The target was LptA, the periplasmic component of the lipooligosaccharide transport system, from Campylobacterales.

Target sequence: MKKLFILLFFTASILMATSNKLIIDAKKFEGNDGKGVSIFTGDVKLRKQQDKLDSDRLEVYMSKKNANQKRVPLRYVAIGNVTFTIISQNNKQYEGKGNKVIYYPQEDRYVIIGNGFIKEKVEDRKVYGDKIFIDQKTGEAKVNGTDNKPVRFIINLEDNKKDNGTKK

Starting minibinder sequence: NDDDDEEERVRVEIEQKGDKVKIKVKVTVKTDDKKTEGTVEIEEDKNGDAKVHLSGNGPALVKLVLIIYFFVRFFLPQ

Computed backbone of the complex, before any changes:
């Protein structure tokens, strides 16, 4: 009856909100207007206020071009040695890693793929998994492991009052 | 020889305040003894008009031309 692993991670939300200034540094840039994709490669560093992401590659996919409508981002795909830091509402700080990270801004949904790791820094809560899914709209999270690397949760328990170390 | 050993860097800044979008792209090309730089700023107001300010020289400026064309089409309606 413990369905709480979902709640451990869901005050963190944003990799790329539409706040005020987004900065992307890279060695190379390539754009394809027909496919609606911008590709950054080589020591990619994405910064937005205090949020940070580093990767080998970043792809930004935009909606189709219409004469009377501005394009909107559909997903951000960071690939290769991805690390990130996010400061969420309530001043919680999250740090994470993975081989690939995908953010879907319209759905406010995150996917960490390959050697996934997230840590909430203030309370030192850690999750390891091969895939980590985070749905900010519902507050749900799902973590998958592999046969050789099971899911691992590490939390810091305060013991000034401990009712219920109940596990069965 | 490594006289052709160039390092490129690209920085893209996208800023939105209300209805205005400002895009700044900076390209830096560095060799052992020389650094060239190109910068473009593109600002859109609510009327859809675009102001473009371009500066720079050498290889960095050449690379900016394609980036400017893409960014104007990618982020602004036609």
């Amino acid at each position: 009856m413990k369905k709480l692993f979902i709640l451990l991670f869901f005050t963190a939300s944003i990799l790329m909100a539409t706040s005020n200034k987004l900065i992307i540094d890279a060695k190379k840039f390539e754009g394809n207007d027909g496919k609606g994709v911008s590709i950054f490669t080589g020591d990619v560093k994405l910064r937005k206020q205090q949020d940070k992401l580093d990767s080998d590659r970043l792809e930004v996919y935009m909606s189709k071009k219409n004469a009377n409508q501005k394009r909107v981002p559909l997903r951000y795909v960071a690939i290769g040695n991805v690390t990130f830091t996010i400061i969420s509402q309530n001043n919680k700080q999250y740090e994470g890693k993975g081989n690939k990270v995908i953010y879907y801004p319209q759905e406010d949904r995150y996917v960490i793929i390959g050697n996934g790791f997230i840590k909430e820094k203030v309370e030192d809560r850690k999750v390891y998994g091969d895939k980590i899914f985070i749905d900010q709209k519902t507050g749900e999270a799902k973590v998958n492991g592999t046969d050789n690397k099971p899911v691992r949760f590490i939390i810091n328990l305060e013991d000034n009052k401990k009712d219920n170390g109940t596990k069965k | 020889n490594d006289d052709d050993d160039e390092e490129e860097r690209v920085r893209v800044e996208i800023e939105q305040k209300g209805d205005k979008v400002k895009i700044k792209v900076k390209v830096t090309v560095k060799t052992d003894d020389k650094k060239t730089e190109g910068t473009v700023e593109i600002e859109e107001d609510k009327n859809g008009d675009a102001k473009v300010h371009l500066s720079g020289n050498g290889p960095a400026l050449v690379k900016l031309v394609l980036i400017i064309y893409f960014f104007v089409r990618f982020f602004l309606p036609q």

All structures and binding effects were computed, not measured.

## Ala50Lys

Modelled with the target, the Ala50Lys variant seemed about as strong a binder as the starting design, which remained the working design. Although the binder shifted, neither side chain at this fourth-strand position kept contact with the target.

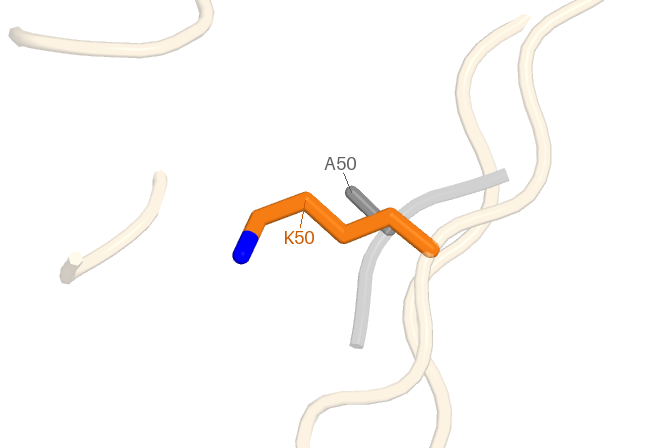
Ala50Lys, with the old side chain gray, the new orange, and no target residue (blue in other close-ups) near enough to draw. Each close-up shows one of several predicted models, with close polar atoms joined by dashes; the text counts only contacts that most of the models share.

## Glu13Asp/Phe74Leu

All told, Glu13Asp/Phe74Leu was predicted to bind more weakly. Glu13, on the binder's first strand, had formed a salt bridge with target Lys21, while loop residue Phe74 lay against target Gly36, Val37, Met62 and Arg71. Smaller side chains may have reached less well, but the candidate could not be placed reliably.

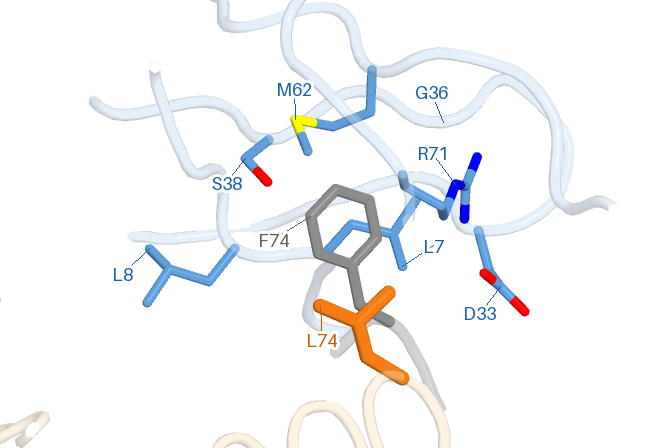
Phe74Leu, with target residues including Gly36, Met62 and Arg71.

## Glu13Val/Glu15Phe

Given Glu13Val/Glu15Phe, the candidate was expected to fall short of the working design. Both first-strand glutamates had touched target Lys21, whose charge hydrophobic replacements cannot complement. No dependable complex emerged to test that explanation.

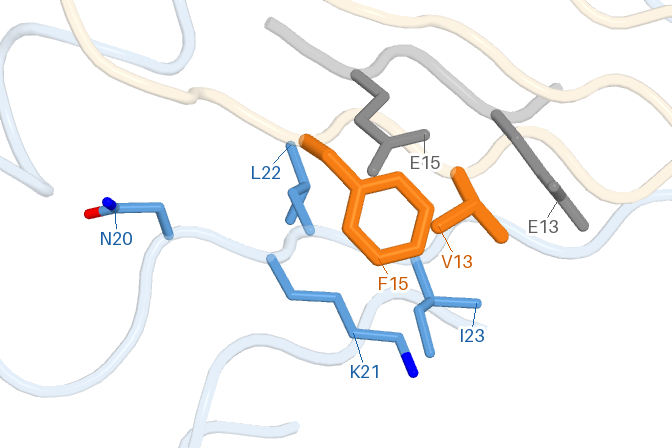
Glu13Val/Glu15Phe, with target Asn20, Lys21, Leu22 and Ile23.

## Ile14His/Pro77Met

With Ile14His/Pro77Met, predicted affinity probably sank. Ile14 had paired its backbone with target Leu22, while loop residue Pro77 only grazed target Ala67. Polar histidine may have suited the strand pairing poorly, but the binding geometry was uncertain and neither replacement was tested alone.

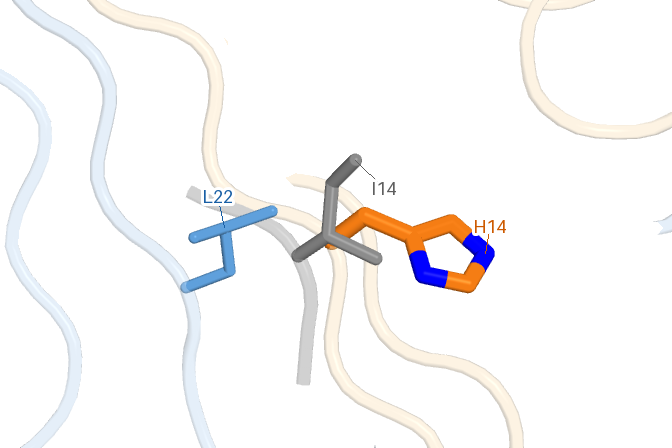
Ile14His, laid onto the earlier complex, beside target Leu22.

## Arg11Gly/Phe74Leu

Benchmarked against the working design, Arg11Gly/Phe74Leu ranked lower for predicted binding. First-strand Arg11 had rested on target Ile23 and formed a salt bridge with target Asp25. Glycine can do neither and tends to loosen strands, though without a credible complex its effect was inseparable from Phe74Leu's.

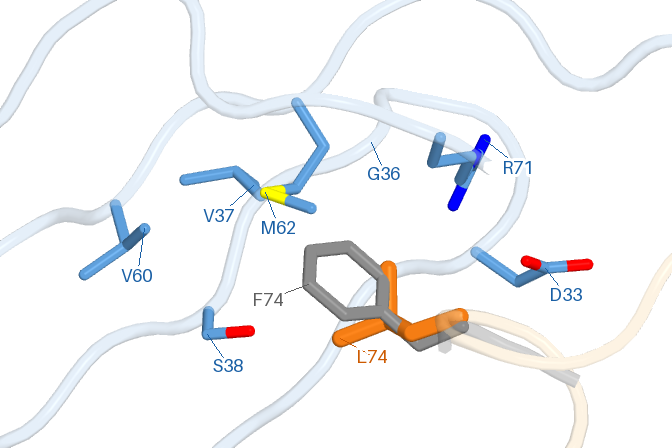
Phe74Leu, laid onto the earlier complex, with target residues including Gly36, Val37, Met62 and Arg71.

## Gln16Ile/Val72Thr/Phe74Asp/Phe75Leu

In the modelled complex, Gln16Ile/Val72Thr/Phe74Asp/Phe75Leu appeared the stronger binder and became the working design. Ile16 kept the backbone bond to target Asn20, and helix position 72 gained contact with target Phe29. In the loop, Asp74 gave up phenylalanine's packing and merely brushed the target, while position 75 moved from target Met62 to Val60 and hydrogen-bonded to the backbone of target Tyr76.

The binder also resettled: Ile68 met target Phe29 as Ile67 and Phe70 left it, and Glu13 lost its salt bridge. No single replacement could be credited.

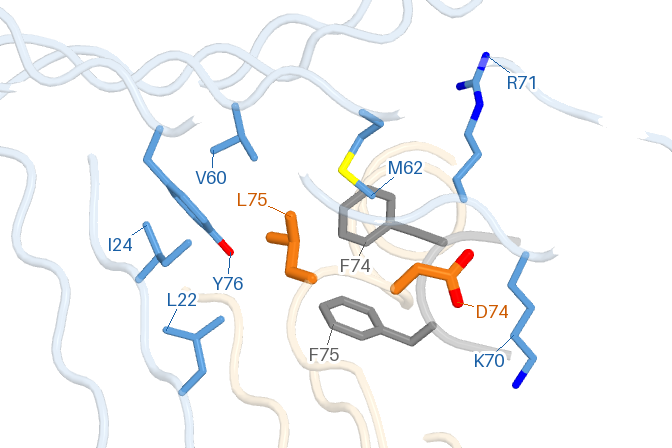
Phe74Asp/Phe75Leu, with the old binder laid onto the new complex, near target residues including Val60, Met62, Lys70 and Tyr76.

## Arg9His

Overall, Arg9His was predicted to bind more strongly and was carried forward. On the first strand, Arg9 had only skimmed target Ala26 and Lys27. Histidine lay against target Asp25 and hydrogen-bonded to it, suggesting that a compact donor fitted better than a long cation near a lysine.

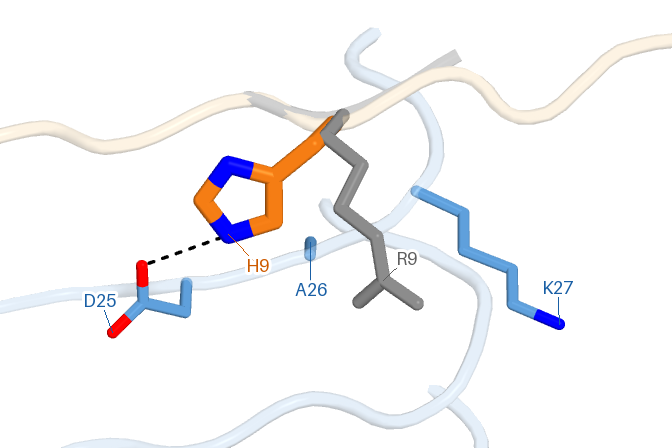
Arg9His, with target Asp25, Ala26 and Lys27.

## His9Trp/Val12Tyr

With His9Trp/Val12Tyr, the candidate was expected to trail the working design. Trp9 lost the hydrogen bond to target Asp25. Tyr12 kept valine's backbone bond to target Ile24 and contact with Phe40, adding packing against target Phe10 and Ile24. However, the binder moved, and Ile68 and Leu75 lost contacts, perhaps because the strand had become too bulky.

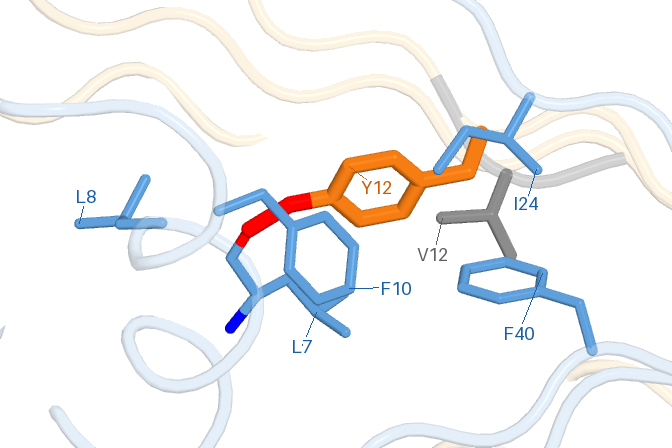
Val12Tyr, with target residues including Phe10, Ile24 and Phe40.

## Glu8Thr/Arg11Lys/Lys17Glu/Ile68Glu

Predicted affinity for Glu8Thr/Arg11Lys/Lys17Glu/Ile68Glu probably fell far below the working design's. Strand residues Glu8 and Lys17 had been peripheral, whereas Arg11 engaged target Asp25 and helix residue Ile68 met target Phe29. Lysine kept the positive charge, but glutamate plausibly clashed with the aromatic patch. No reliable arrangement was found to confirm this.

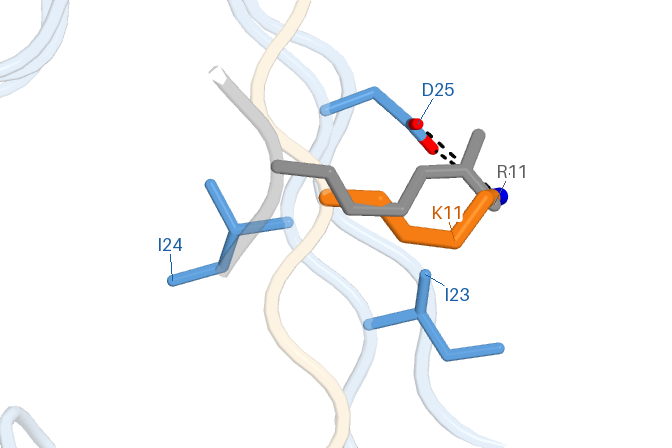
Arg11Lys, with target Ile23, Ile24 and Asp25.

## Ile68Phe/Phe71Leu

Against the working design, Ile68Phe/Phe71Leu ranked far lower for predicted binding. Both helix residues had touched target Phe29, and Phe71 also covered target Gly31, Asn32 and Asp33. These contacts vanished as the binder shifted, and Leu75 and Leu76 lost theirs too. Shape apparently mattered here, beyond hydrophobicity.

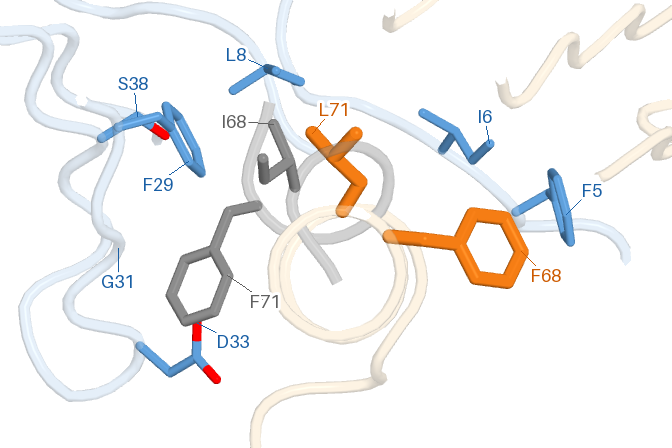
Ile68Phe/Phe71Leu, with target residues including Phe29, Gly31 and Asp33.

## Gly18Ile

Modelled with the target, Gly18Ile seemed a much weaker binder. Gly18, in the loop after the first strand, had formed a backbone hydrogen bond with target Thr18. Branched isoleucine may have lacked the necessary backbone freedom, though the resulting complex was too uncertain to tell.

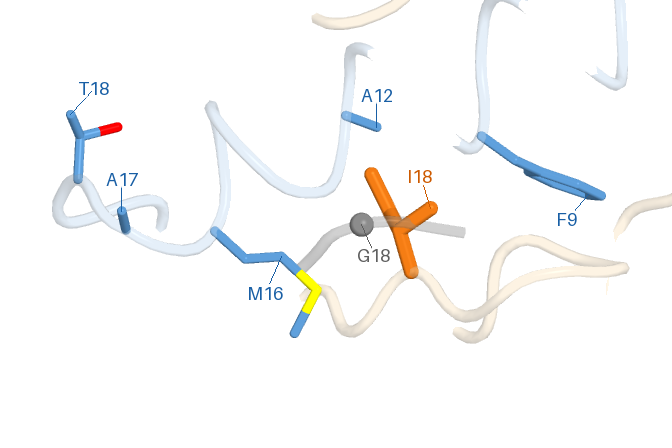
Gly18Ile, with target residues including Met16, Ala17 and Thr18.

## Glu8Thr/Phe70Tyr

On balance, Glu8Thr/Phe70Tyr was predicted to bind more strongly and became the working design. Helix residue Phe70 had lacked a lasting contact, whereas tyrosine, with its added hydroxyl, leaned on target Asp33 and hydrogen-bonded to it. That seemed the likelier contribution, since position 8 stayed peripheral, but neither replacement was isolated. Val10 lost contact with target Lys28.

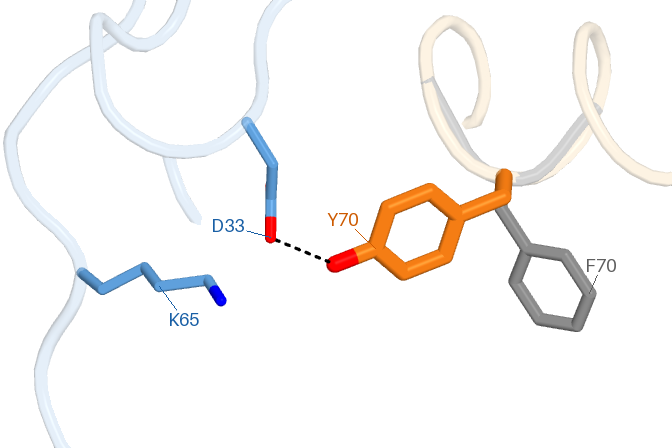
Phe70Tyr, with target Asp33 and Lys65.

## Glu15Asp/Lys17Glu/Leu75Glu/Pro77Ile

Given Glu15Asp/Lys17Glu/Leu75Glu/Pro77Ile, the candidate was expected to lag behind the working design. Shortening strand residue 15 removed a hydrogen bond to target Ser19, while position 17 stayed marginal. In the loop, Glu75 abandoned target Phe40, Val60 and Tyr76, and Ile77 left target Pro73. Charge probably suited Leu75's hydrophobic site poorly, though the binder also shifted, losing Tyr70's hydrogen bond.

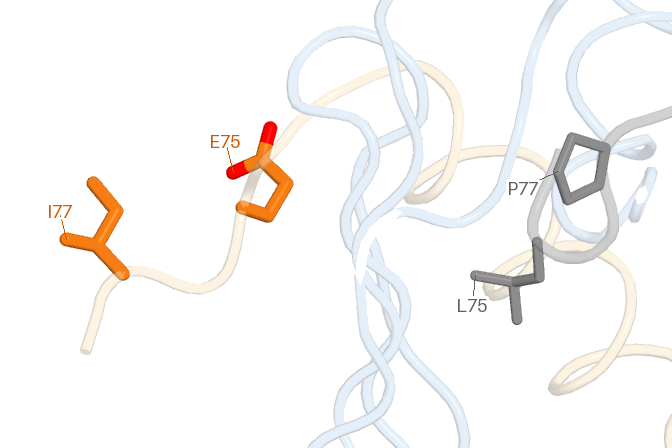
Leu75Glu/Pro77Ile, with the old binder laid onto the new complex and no target residue near enough to draw.

## Arg11Met

The Arg11Met variant's predicted affinity probably dropped below the working design's. Methionine still touched target Ile23 but, being uncharged, lost the salt bridge to target Asp25. Binder Glu13 regained its bridge to target Lys21, apparently without compensating.

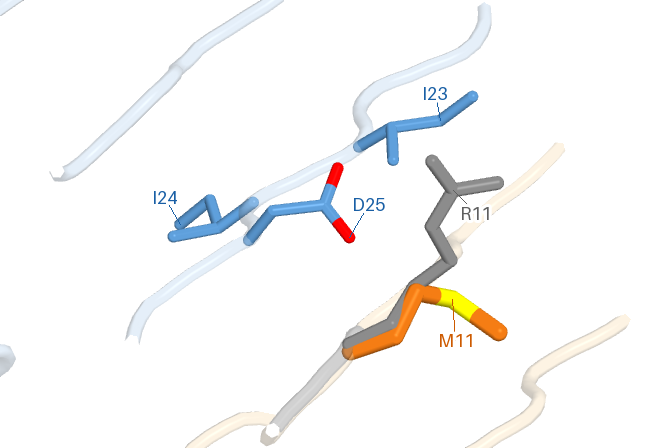
Arg11Met, with target Ile23, Ile24 and Asp25.

## Ala60Glu/Val62Lys

Compared with the working design, Ala60Glu/Val62Lys ranked higher for predicted binding and was kept. Neither helix position held contact with the target before or after. Val10 recovered its contact with target Lys28, but the contacts did not clearly explain the gain.

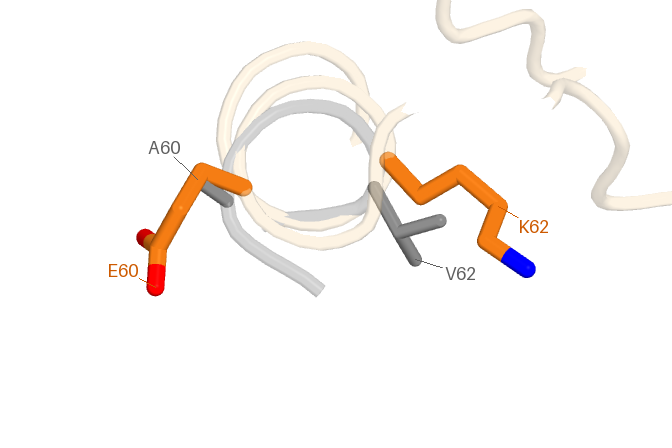
Ala60Glu/Val62Lys, with no target residue near enough to draw.

## What the predictions favored

The best design combined Glu8Thr/Arg9His/Gln16Ile/Ala60Glu/Val62Lys/Phe70Tyr/Val72Thr/Phe74Asp/Phe75Leu and was predicted to bind far better than the start.

Final sequence: NDDDDEETHVRVEIEIKGDKVKIKVKVTVKTDDKKTEGTVEIEEDKNGDAKVHLSGNGPELKKLVLIIYYFTRDLLPQ

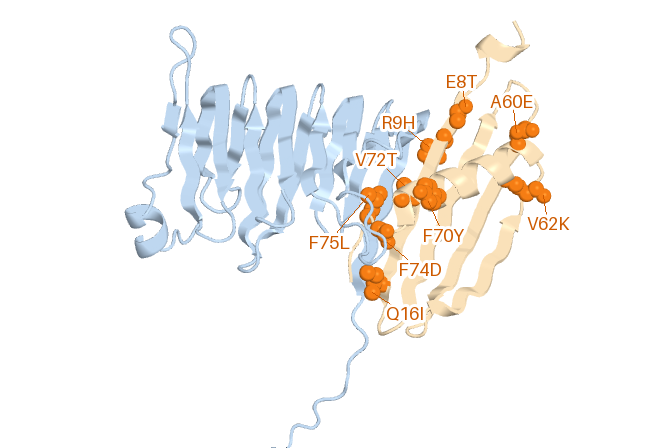
The final complex, with the target pale blue, the binder pale orange and side chains changed from the start as orange spheres.

The predictions favored a strand pairing binder Val10, Val12, Ile14 and Ile16 with the backbone of target Ala26, Ile24, Leu22 and Asn20, followed by glycine at 18. Target Asp25 was best served by a compact donor at position 9 and arginine at 11.

On the helix, they favored Ile68, Phe71 and Thr72 around target Phe29, and tyrosine at 70 hydrogen-bonding to target Asp33 and Lys65. The binder's tail ended up with acidic Asp74 forming a salt bridge to target Lys70, and hydrophobic Leu75 against target Val60 and Met62.

Single replacements argued against losing the charge at 11 or putting a branched residue at 18. Combined replacements argued, less certainly, against bulky aromatics at 9 and 12, acids at 68 and 75, and reshaping the side chains that met target Phe29.